Reading the interface between a minibinder and DNA primase

The starting design is a 68-residue minibinder that lays one strand alongside a strand of a Mycobacteriales DNA primase and rests a helix across the neighbouring hydrophobic surface. All structures and binding changes here are computed, with none measured in a laboratory.

Target sequence: MAGRPHGFMLGYGLACWDLDNVIDDDGVLHDDADQVLREVGDAAVWVERSMSGRGLHVFVWGDGDARVGEHISYYSRSRFIVVTGNRYRR

Starting design: MLVLRVIFTKDEAVVNYEDGSEEVIELRLPPSAAGLSPARRRRLRRRIRLRAFNYFIDLIRESYRLEQ

This is the structural model for those sequences.
């Protein structure tokens, strides 16, 4: 990664599932991340690989409470998410 | 000029650039939308916001390409 990070401040309806360390060396998704992608489905605004390449950012329109987990987190306000532009498609 | 962050509000998206300047992009529904049902207005609002979101994604991707 060269240059400065660019991104979105979450809030006012823009939210993000932050899926950390969920893609292994063979490109296989962690089961919980796969479940998130299936449940979000067509509601996903944009899905991209994180800066490390092992995570995913799943942007959605939403405003629910934050949930923080080991691999699966959801944020809806007061958090900056770096956008990589590395679109992820299943 | 490099995008630092994008902030969506109800009626506008505010783009902050790294040099301290900013750009405001209108997200407000047009007056013609007053005749639409609440559900149709929600869909139109989401469509407008999605178009702005995609524009900013493209802008960020171009910024990374230029920084190489």
């Amino acid at each position: 990664m060269a240059g400065r990070p660019h991104g979105f401040m979450l809030g006012y309806g823009l939210a993000c599932w932050d899926l950390d360390n969920v893609i292994d060396d063979d490109g296989v998704l962690h089961d919980d991340a796969d479940q998130v992608l299936r449940e979000v489905g067509d509601a996903a605004v944009w899905v991209e690989r994180s800066m490390s390449g092992r995570g995913l950012h799943v942007f959605v329109w939403g405003d629910g409470d934050a949930r923080v987990g080991e691999h699966i987190s959801y944020y809806s306000r007061s958090r900056f998410i770096v956008v990589t532009g590395n679109r992820y498609r299943r | 000029m490099l995008v630092l962050r994008v902030i969506f509000t109800k009626d506008e998206a505010v783009v902050n650039y790294e040099d301290g300047s900013e750009e405001v992009i209108e997200l407000r529904l047009p007056p013609s939308a007053a005749g639409l049902s609440p559900a149709r207005r929600r869909r139109l609002r989401r469509r407008i916001r999605l178009r702005a979101f995609n524009y900013f994604i493209d802008l960020i991707r171009e910024s990374y390409r230029l920084e190489q």

The binder's Val6 forms backbone hydrogen bonds with target Gly7 and Met9, while its helical residues Phe53, Phe56, Ile57 and Ile60 gather around target Phe8. Residues below belong to the binder unless marked as the target's. Each candidate is made from, and compared with, the best design so far, called the parent.

True or false: aspartate in place of both Phe53 and Glu67 weakens predicted binding. Phe53 sits among target Phe8, Leu14, Val45, Trp46 and Phe59, and Glu67 hydrogen-bonds to target His6.

Prediction: True, by a wide margin. No reliable pose emerges. Burying a charge in a hydrophobic patch is a likely cause, though the two replacements are not separated.

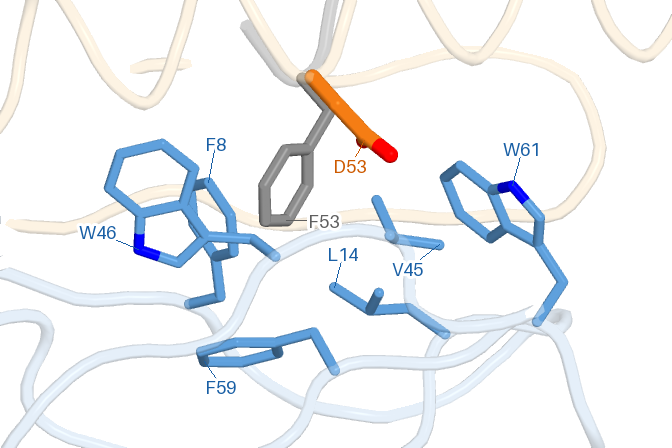
Aspartate in place of Phe53, overlaid on the parent's pose near target Phe8, Leu14 and Trp46, with the old side chain gray, the new one orange and target residues blue. These views use one predicted model apiece and draw its polar contacts as dashes; some don't hold up in repeat predictions, and the text doesn't count them.

Does threonine in place of Leu50, which only grazes target Val45 and Trp61, reduce predicted affinity?

Prediction: No, affinity seems to rise sharply, and this candidate becomes the parent. Thr50 hydrogen-bonds to target Trp61, and binder Phe8 now reaches that ring too. The small polar side chain probably gives the tryptophan a partner while leaving room for packing.

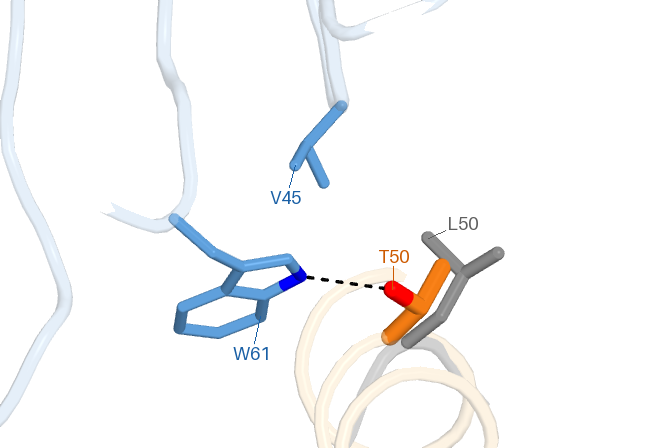
Threonine in place of Leu50, beside target Val45 and Trp61.

Could phenylalanine in place of Thr50, with serine in place of Tyr64, boost modelled binding? Thr50 bonds to target Trp61, while Tyr64 touches target His6 and Thr84 and hydrogen-bonds to the backbone of target Val83.

Prediction: No, binding likely falls steeply. Those contacts vanish, as does the one between binder Phe8 and target Trp61. Phe50 meets target Val45, and Ser64 merely brushes target Met1. Either replacement could be responsible.

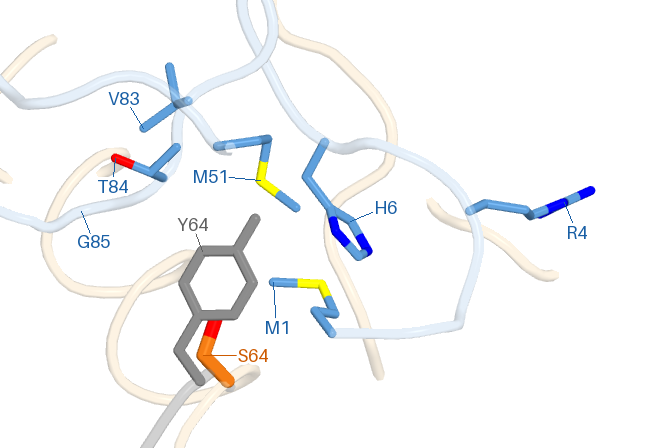
Serine in place of Tyr64, with target His6, Val83 and Thr84.

Consider threonine in place of Ile7, which lies against target Met9: does computed binding drop?

Prediction: No, it climbs, and Thr7 is kept. The contact persists, Arg5 also reaches target Met9, and Leu4 gains a backbone hydrogen bond with target Gly7. A smaller side chain may let the strands pair more closely.

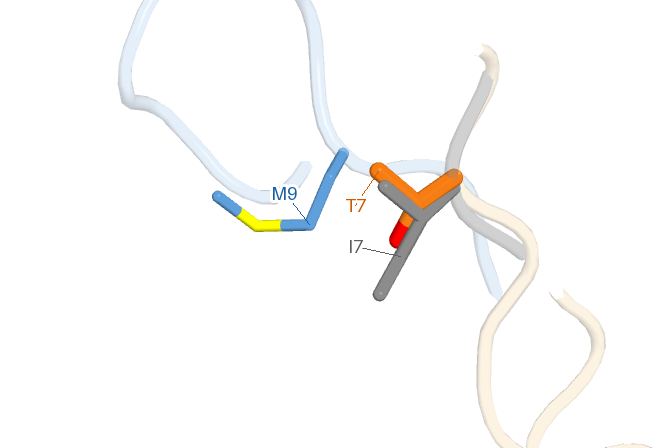
Threonine in place of Ile7, beside target Met9.

How does predicted binding compare with the parent's given methionine in place of Phe8 and glutamine in place of Ile60? Binder Phe8 touches target Phe8, Leu14 and Trp61, and Ile60 touches target His6, Gly7, Phe8 and Val83.

Prediction: It is much weaker. Met8 retains only target Phe8, while Gln60 keeps target His6 and bonds to the backbone of target Val83. Thinner hydrophobic packing at both positions probably outweighs new contacts elsewhere.

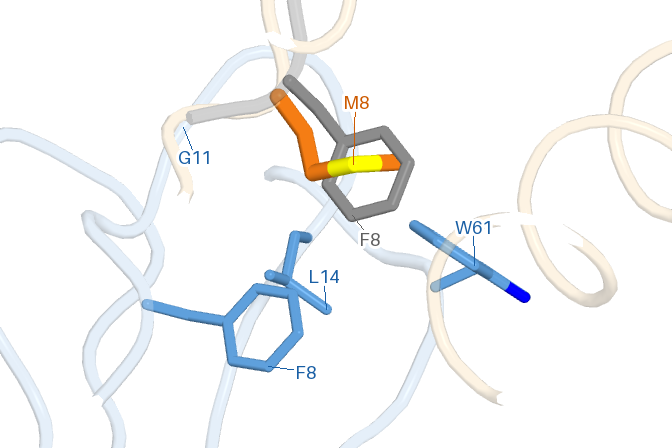
Methionine in place of binder Phe8, with target Phe8, Leu14 and Trp61.

True or false: leucine in place of Thr9, with methionine in place of Ile57, weakens expected binding. Thr9 hardly reaches target Tyr12, and Ile57 rests on target Phe8, Trp46 and Val83.

Prediction: False, binding strengthens, and both replacements carry forward. Leu9 settles against target Tyr12, and Met57 keeps the same three partners. Added hydrophobic contact or a better fit of the flexible methionine could explain the gain.

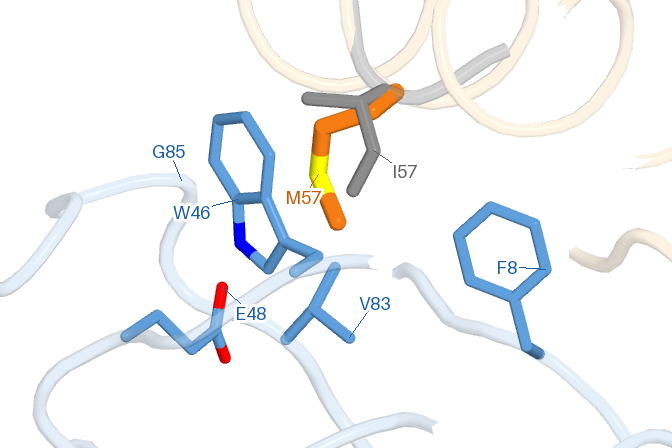
Methionine in place of Ile57, among target Phe8, Trp46 and Val83.

Does tyrosine in place of Glu18, with serine in place of Glu67, reduce computed affinity? In this parent, Glu18 only skims target Arg4, while Glu67 touches target Gly3 and hydrogen-bonds to target His6.

Prediction: No, affinity seems to increase, and both are kept. Tyr18 lies against target Arg4 and His6 and bonds to the backbone of target Pro5. Ser67 scarcely meets target His6, and Tyr64 loses its bond to that residue's backbone. The new ring plausibly compensates, although its effect is not isolated here.

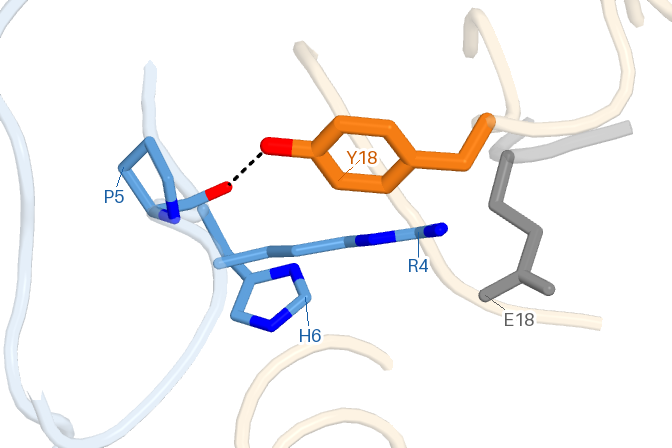
Tyrosine in place of Glu18, beside target Arg4, Pro5 and His6.

Could glutamate in place of Lys10, with glutamine in place of Arg61, boost predicted binding? Lys10 grazes target Tyr12, and Arg61 touches target Gly85 and hydrogen-bonds to its backbone.

Prediction: No, binding likely stays level, and the parent stands. Both new residues reproduce the old contacts, suggesting that neither positive charge is essential.

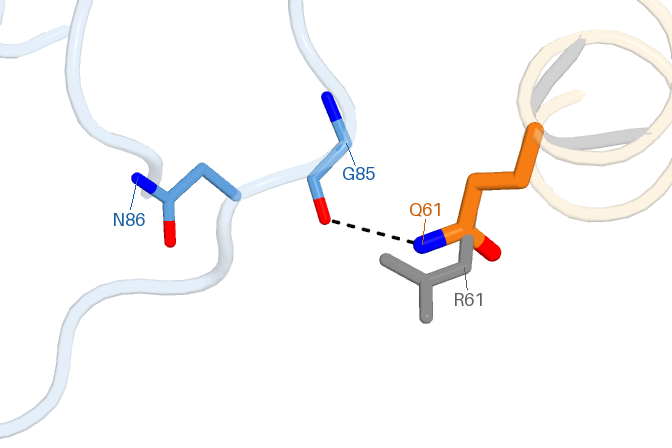
Glutamine in place of Arg61, near target Gly85 and Asn86.

Judge isoleucine in place of Thr50, the hydrogen-bond partner of target Trp61: does modelled binding drop?

Prediction: Yes, it drops. Ile50 touches the ring but cannot hydrogen-bond to it. Met57 also leaves target Phe8, and Arg61 loses its bond to target Gly85. Since isoleucine branches as threonine does, the missing hydroxyl or extra bulk is the likely cause.

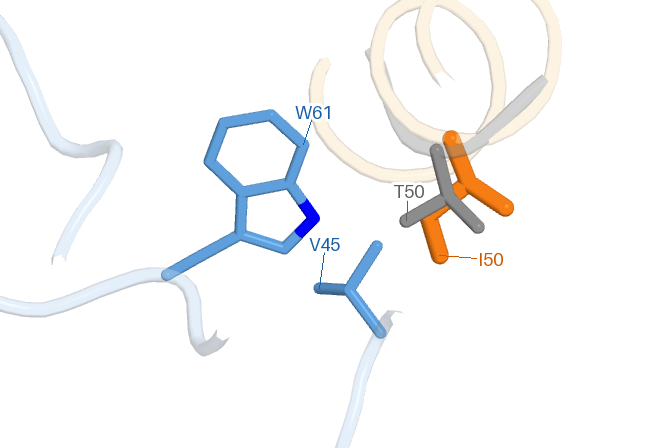
Isoleucine in place of Thr50, beside target Val45 and Trp61.

How is a candidate with tryptophan in place of Val6 and tyrosine in place of Thr50 expected to bind? Val6 pairs with the target strand and touches target Phe8, while Thr50 bonds to target Trp61.

Prediction: Far more weakly than the parent. Trp6 preserves valine's contacts, and Tyr50 meets target Val45 and Trp61 without the hydrogen bond. Met57 and Ile60 both lose target Phe8, suggesting that one or both large rings displace the helix.

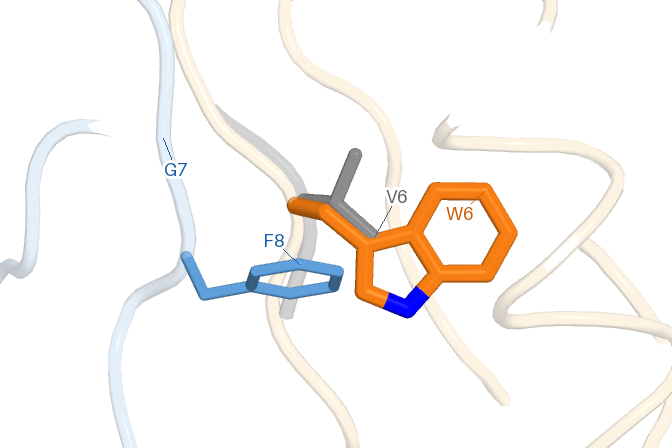
Tryptophan in place of Val6, with target Gly7 and Phe8.

True or false: valine in place of Thr7, which rests on target Met9, weakens predicted binding.

Prediction: False, binding barely shifts, and Thr7 stays. The similarly sized valine makes the same contact, so threonine's advantage over isoleucine probably comes from size more than polarity.

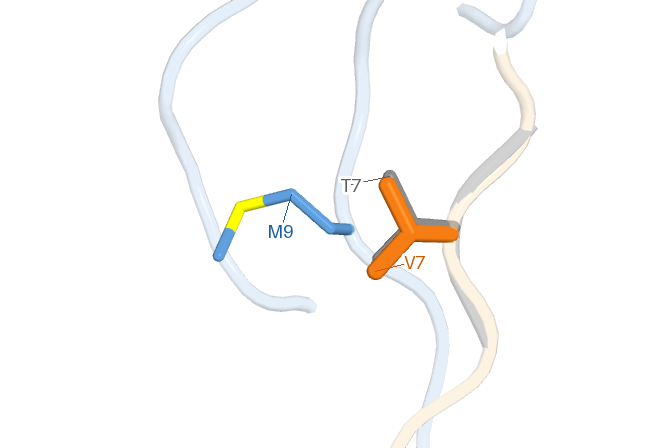
Valine in place of Thr7, beside target Met9.

Does alanine in place of binder Phe8, which contacts target Phe8, Leu14 and Trp61, reduce modelled affinity?

Prediction: Yes, affinity seems to decrease greatly. Ala8 loses all three partners and only brushes target Met9, Gly11 and Tyr12. A methyl group apparently cannot fill the space that the ring occupies.

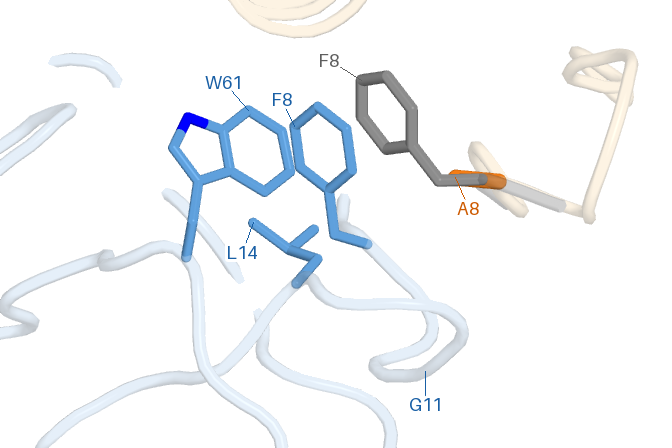
Alanine in place of binder Phe8, with target Phe8, Leu14 and Trp61.

Could glutamine in place of Leu4, with tryptophan in place of Tyr18, boost computed binding? Leu4 pairs with target Gly7, while Tyr18 touches target Arg4 and His6 and bonds to the backbone of target Pro5.

Prediction: No, binding likely stays level, and neither is adopted. Gln4 keeps the backbone pairing. Trp18 rests on target Arg4 and Pro5 and preserves the hydrogen bond, so another aromatic donor seems to serve.

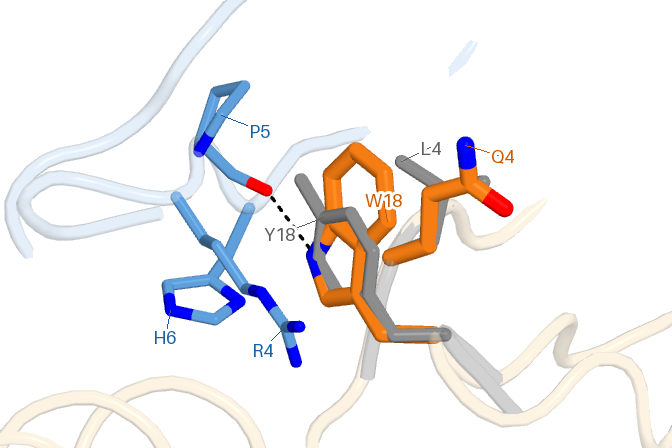
Tryptophan in place of Tyr18 and glutamine in place of Leu4, with target Arg4, Pro5 and His6.

Take methionine in place of Tyr18, whose partners are target Arg4, Pro5 and His6: does expected binding drop?

Prediction: Yes, it falls. Met18 touches only target His6, which Ser63 no longer reaches. Methionine lacks the ring and hydrogen-bond donor shared by tyrosine and tryptophan, which may explain the difference.

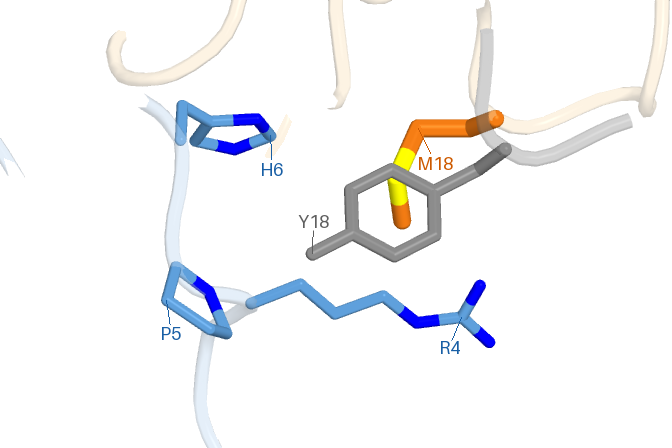
Methionine in place of Tyr18, beside target Arg4, Pro5 and His6.

How do aspartate in place of Val3 and methionine in place of Phe53 affect predicted binding? The Val3 backbone bonds to target His6, and Phe53 nestles among target Phe8, Leu14, Val45, Trp46 and Phe59.

Prediction: The candidate binds much more weakly than the parent. Met53 misses target Trp46, Asp3 meets target Arg4, and Tyr18 loses its hold on target Pro5 and His6. Poorer filling of the patch and a disturbed loop may both contribute.

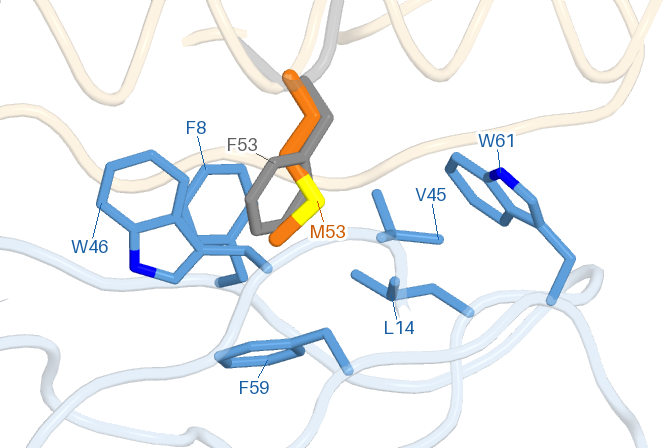
Methionine in place of Phe53, among target Phe8, Leu14, Trp46 and Phe59.

True or false: methionine in place of Leu4, whose backbone bonds to target Gly7, weakens computed binding.

Prediction: False, binding hardly moves, and Leu4 remains. The pairing survives, presumably because it depends little on the side chain. Arg61 loses its bond to target Gly85 at no evident cost.

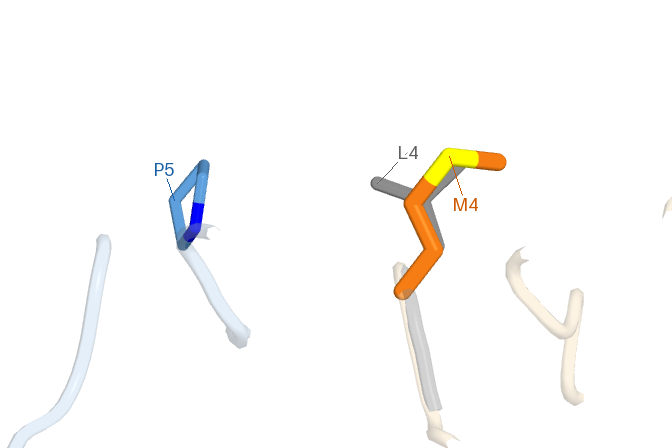
Methionine in place of Leu4, near target Pro5.

Does asparagine in place of Phe53, the ring set among target Phe8, Leu14, Val45, Trp46 and Phe59, reduce predicted affinity?

Prediction: Yes, affinity seems to plunge. The binder cannot be placed with confidence, so there are no new contacts to read. Even uncharged, a small polar residue appears ill suited to this hydrophobic patch.

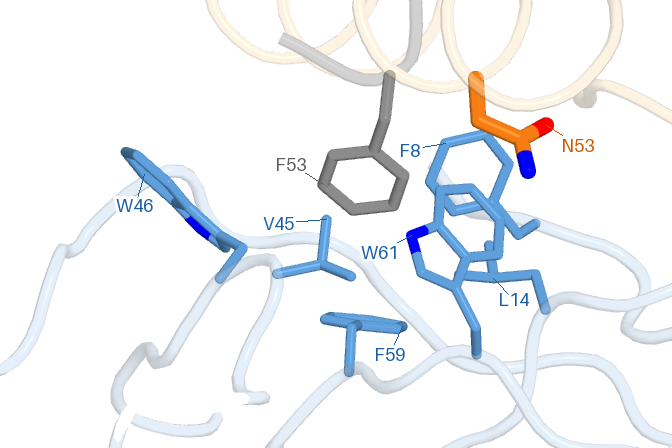
Asparagine in place of Phe53, overlaid on the parent's pose near target Phe8, Leu14 and Trp46.

Could leucine in place of Ile60, with threonine in place of Ser63, boost modelled binding? Both old residues touch target His6, and Ile60 also meets target Gly7, Phe8 and Val83.

Prediction: No, binding likely declines. Both new residues keep the same partners, so their own contacts do not explain the result. Hydrogen bonds from Val3 to target His6 and Tyr64 to target Val83 disappear while other contacts form, perhaps reflecting a small shift.

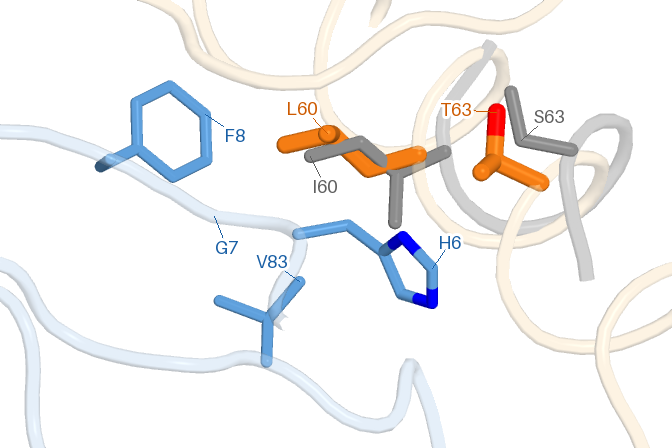
Leucine in place of Ile60 and threonine in place of Ser63, with target His6, Gly7, Phe8 and Val83.

Judge tyrosine in place of Arg46, which leans on target Trp61: does computed binding drop?

Prediction: No, it holds steady, and the parent is retained. Tyr46 leans on the same ring, suggesting that either side chain offers enough surface.

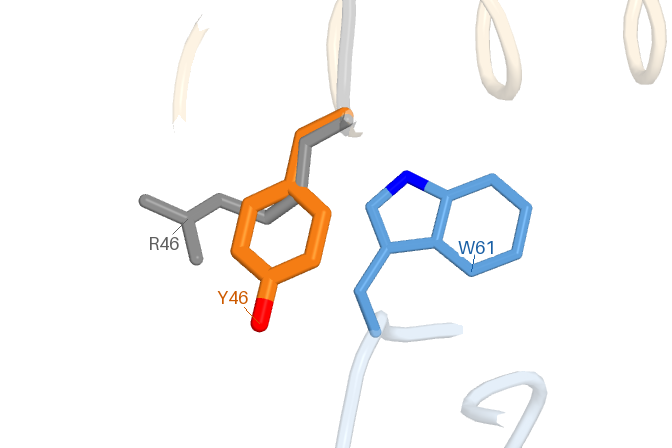
Tyrosine in place of Arg46, beside target Trp61.

The best design overall differs from the start at Thr7, Leu9, Tyr18, Thr50, Met57 and Ser67. It has a confidently modelled interface and far better predicted binding than the starting design.

Final design: MLVLRVTFLKDEAVVNYYDGSEEVIELRLPPSAAGLSPARRRRLRRRIRTRAFNYFMDLIRESYRLSQ

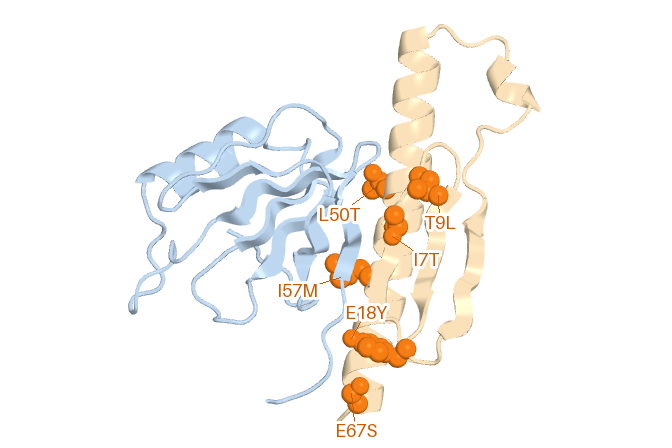
The whole final complex, with the target pale blue, the binder pale orange and side chains that differ from the start as orange spheres.

The predictions favor a binder that pairs its backbone at positions 4 and 6 with target Gly7 and Met9, and sets phenylalanines at positions 8 and 53 into the hydrophobic surface around target Phe8 and Leu14. Phe56, Met57 and Ile60 complete that packing, with Tyr64 bonding to the backbone of target Val83. Position 50 does best with a small hydrogen-bonding threonine facing target Trp61, position 18 with an aromatic donor reaching target Pro5, and position 7 with a compact threonine or valine. Leucine at 9 and methionine at 57 are favored as a pair, while positions 4, 10, 46 and 61 tolerate the replacements tried.

The predictions argue against shrinking binder Phe8, putting a small polar residue at 53, or giving up the hydrogen-bonding side chains at 18 and 50. Large rings at 6 or 50, serine at 64 and departures from isoleucine at 60 also look unfavorable, though that evidence comes only from paired replacements.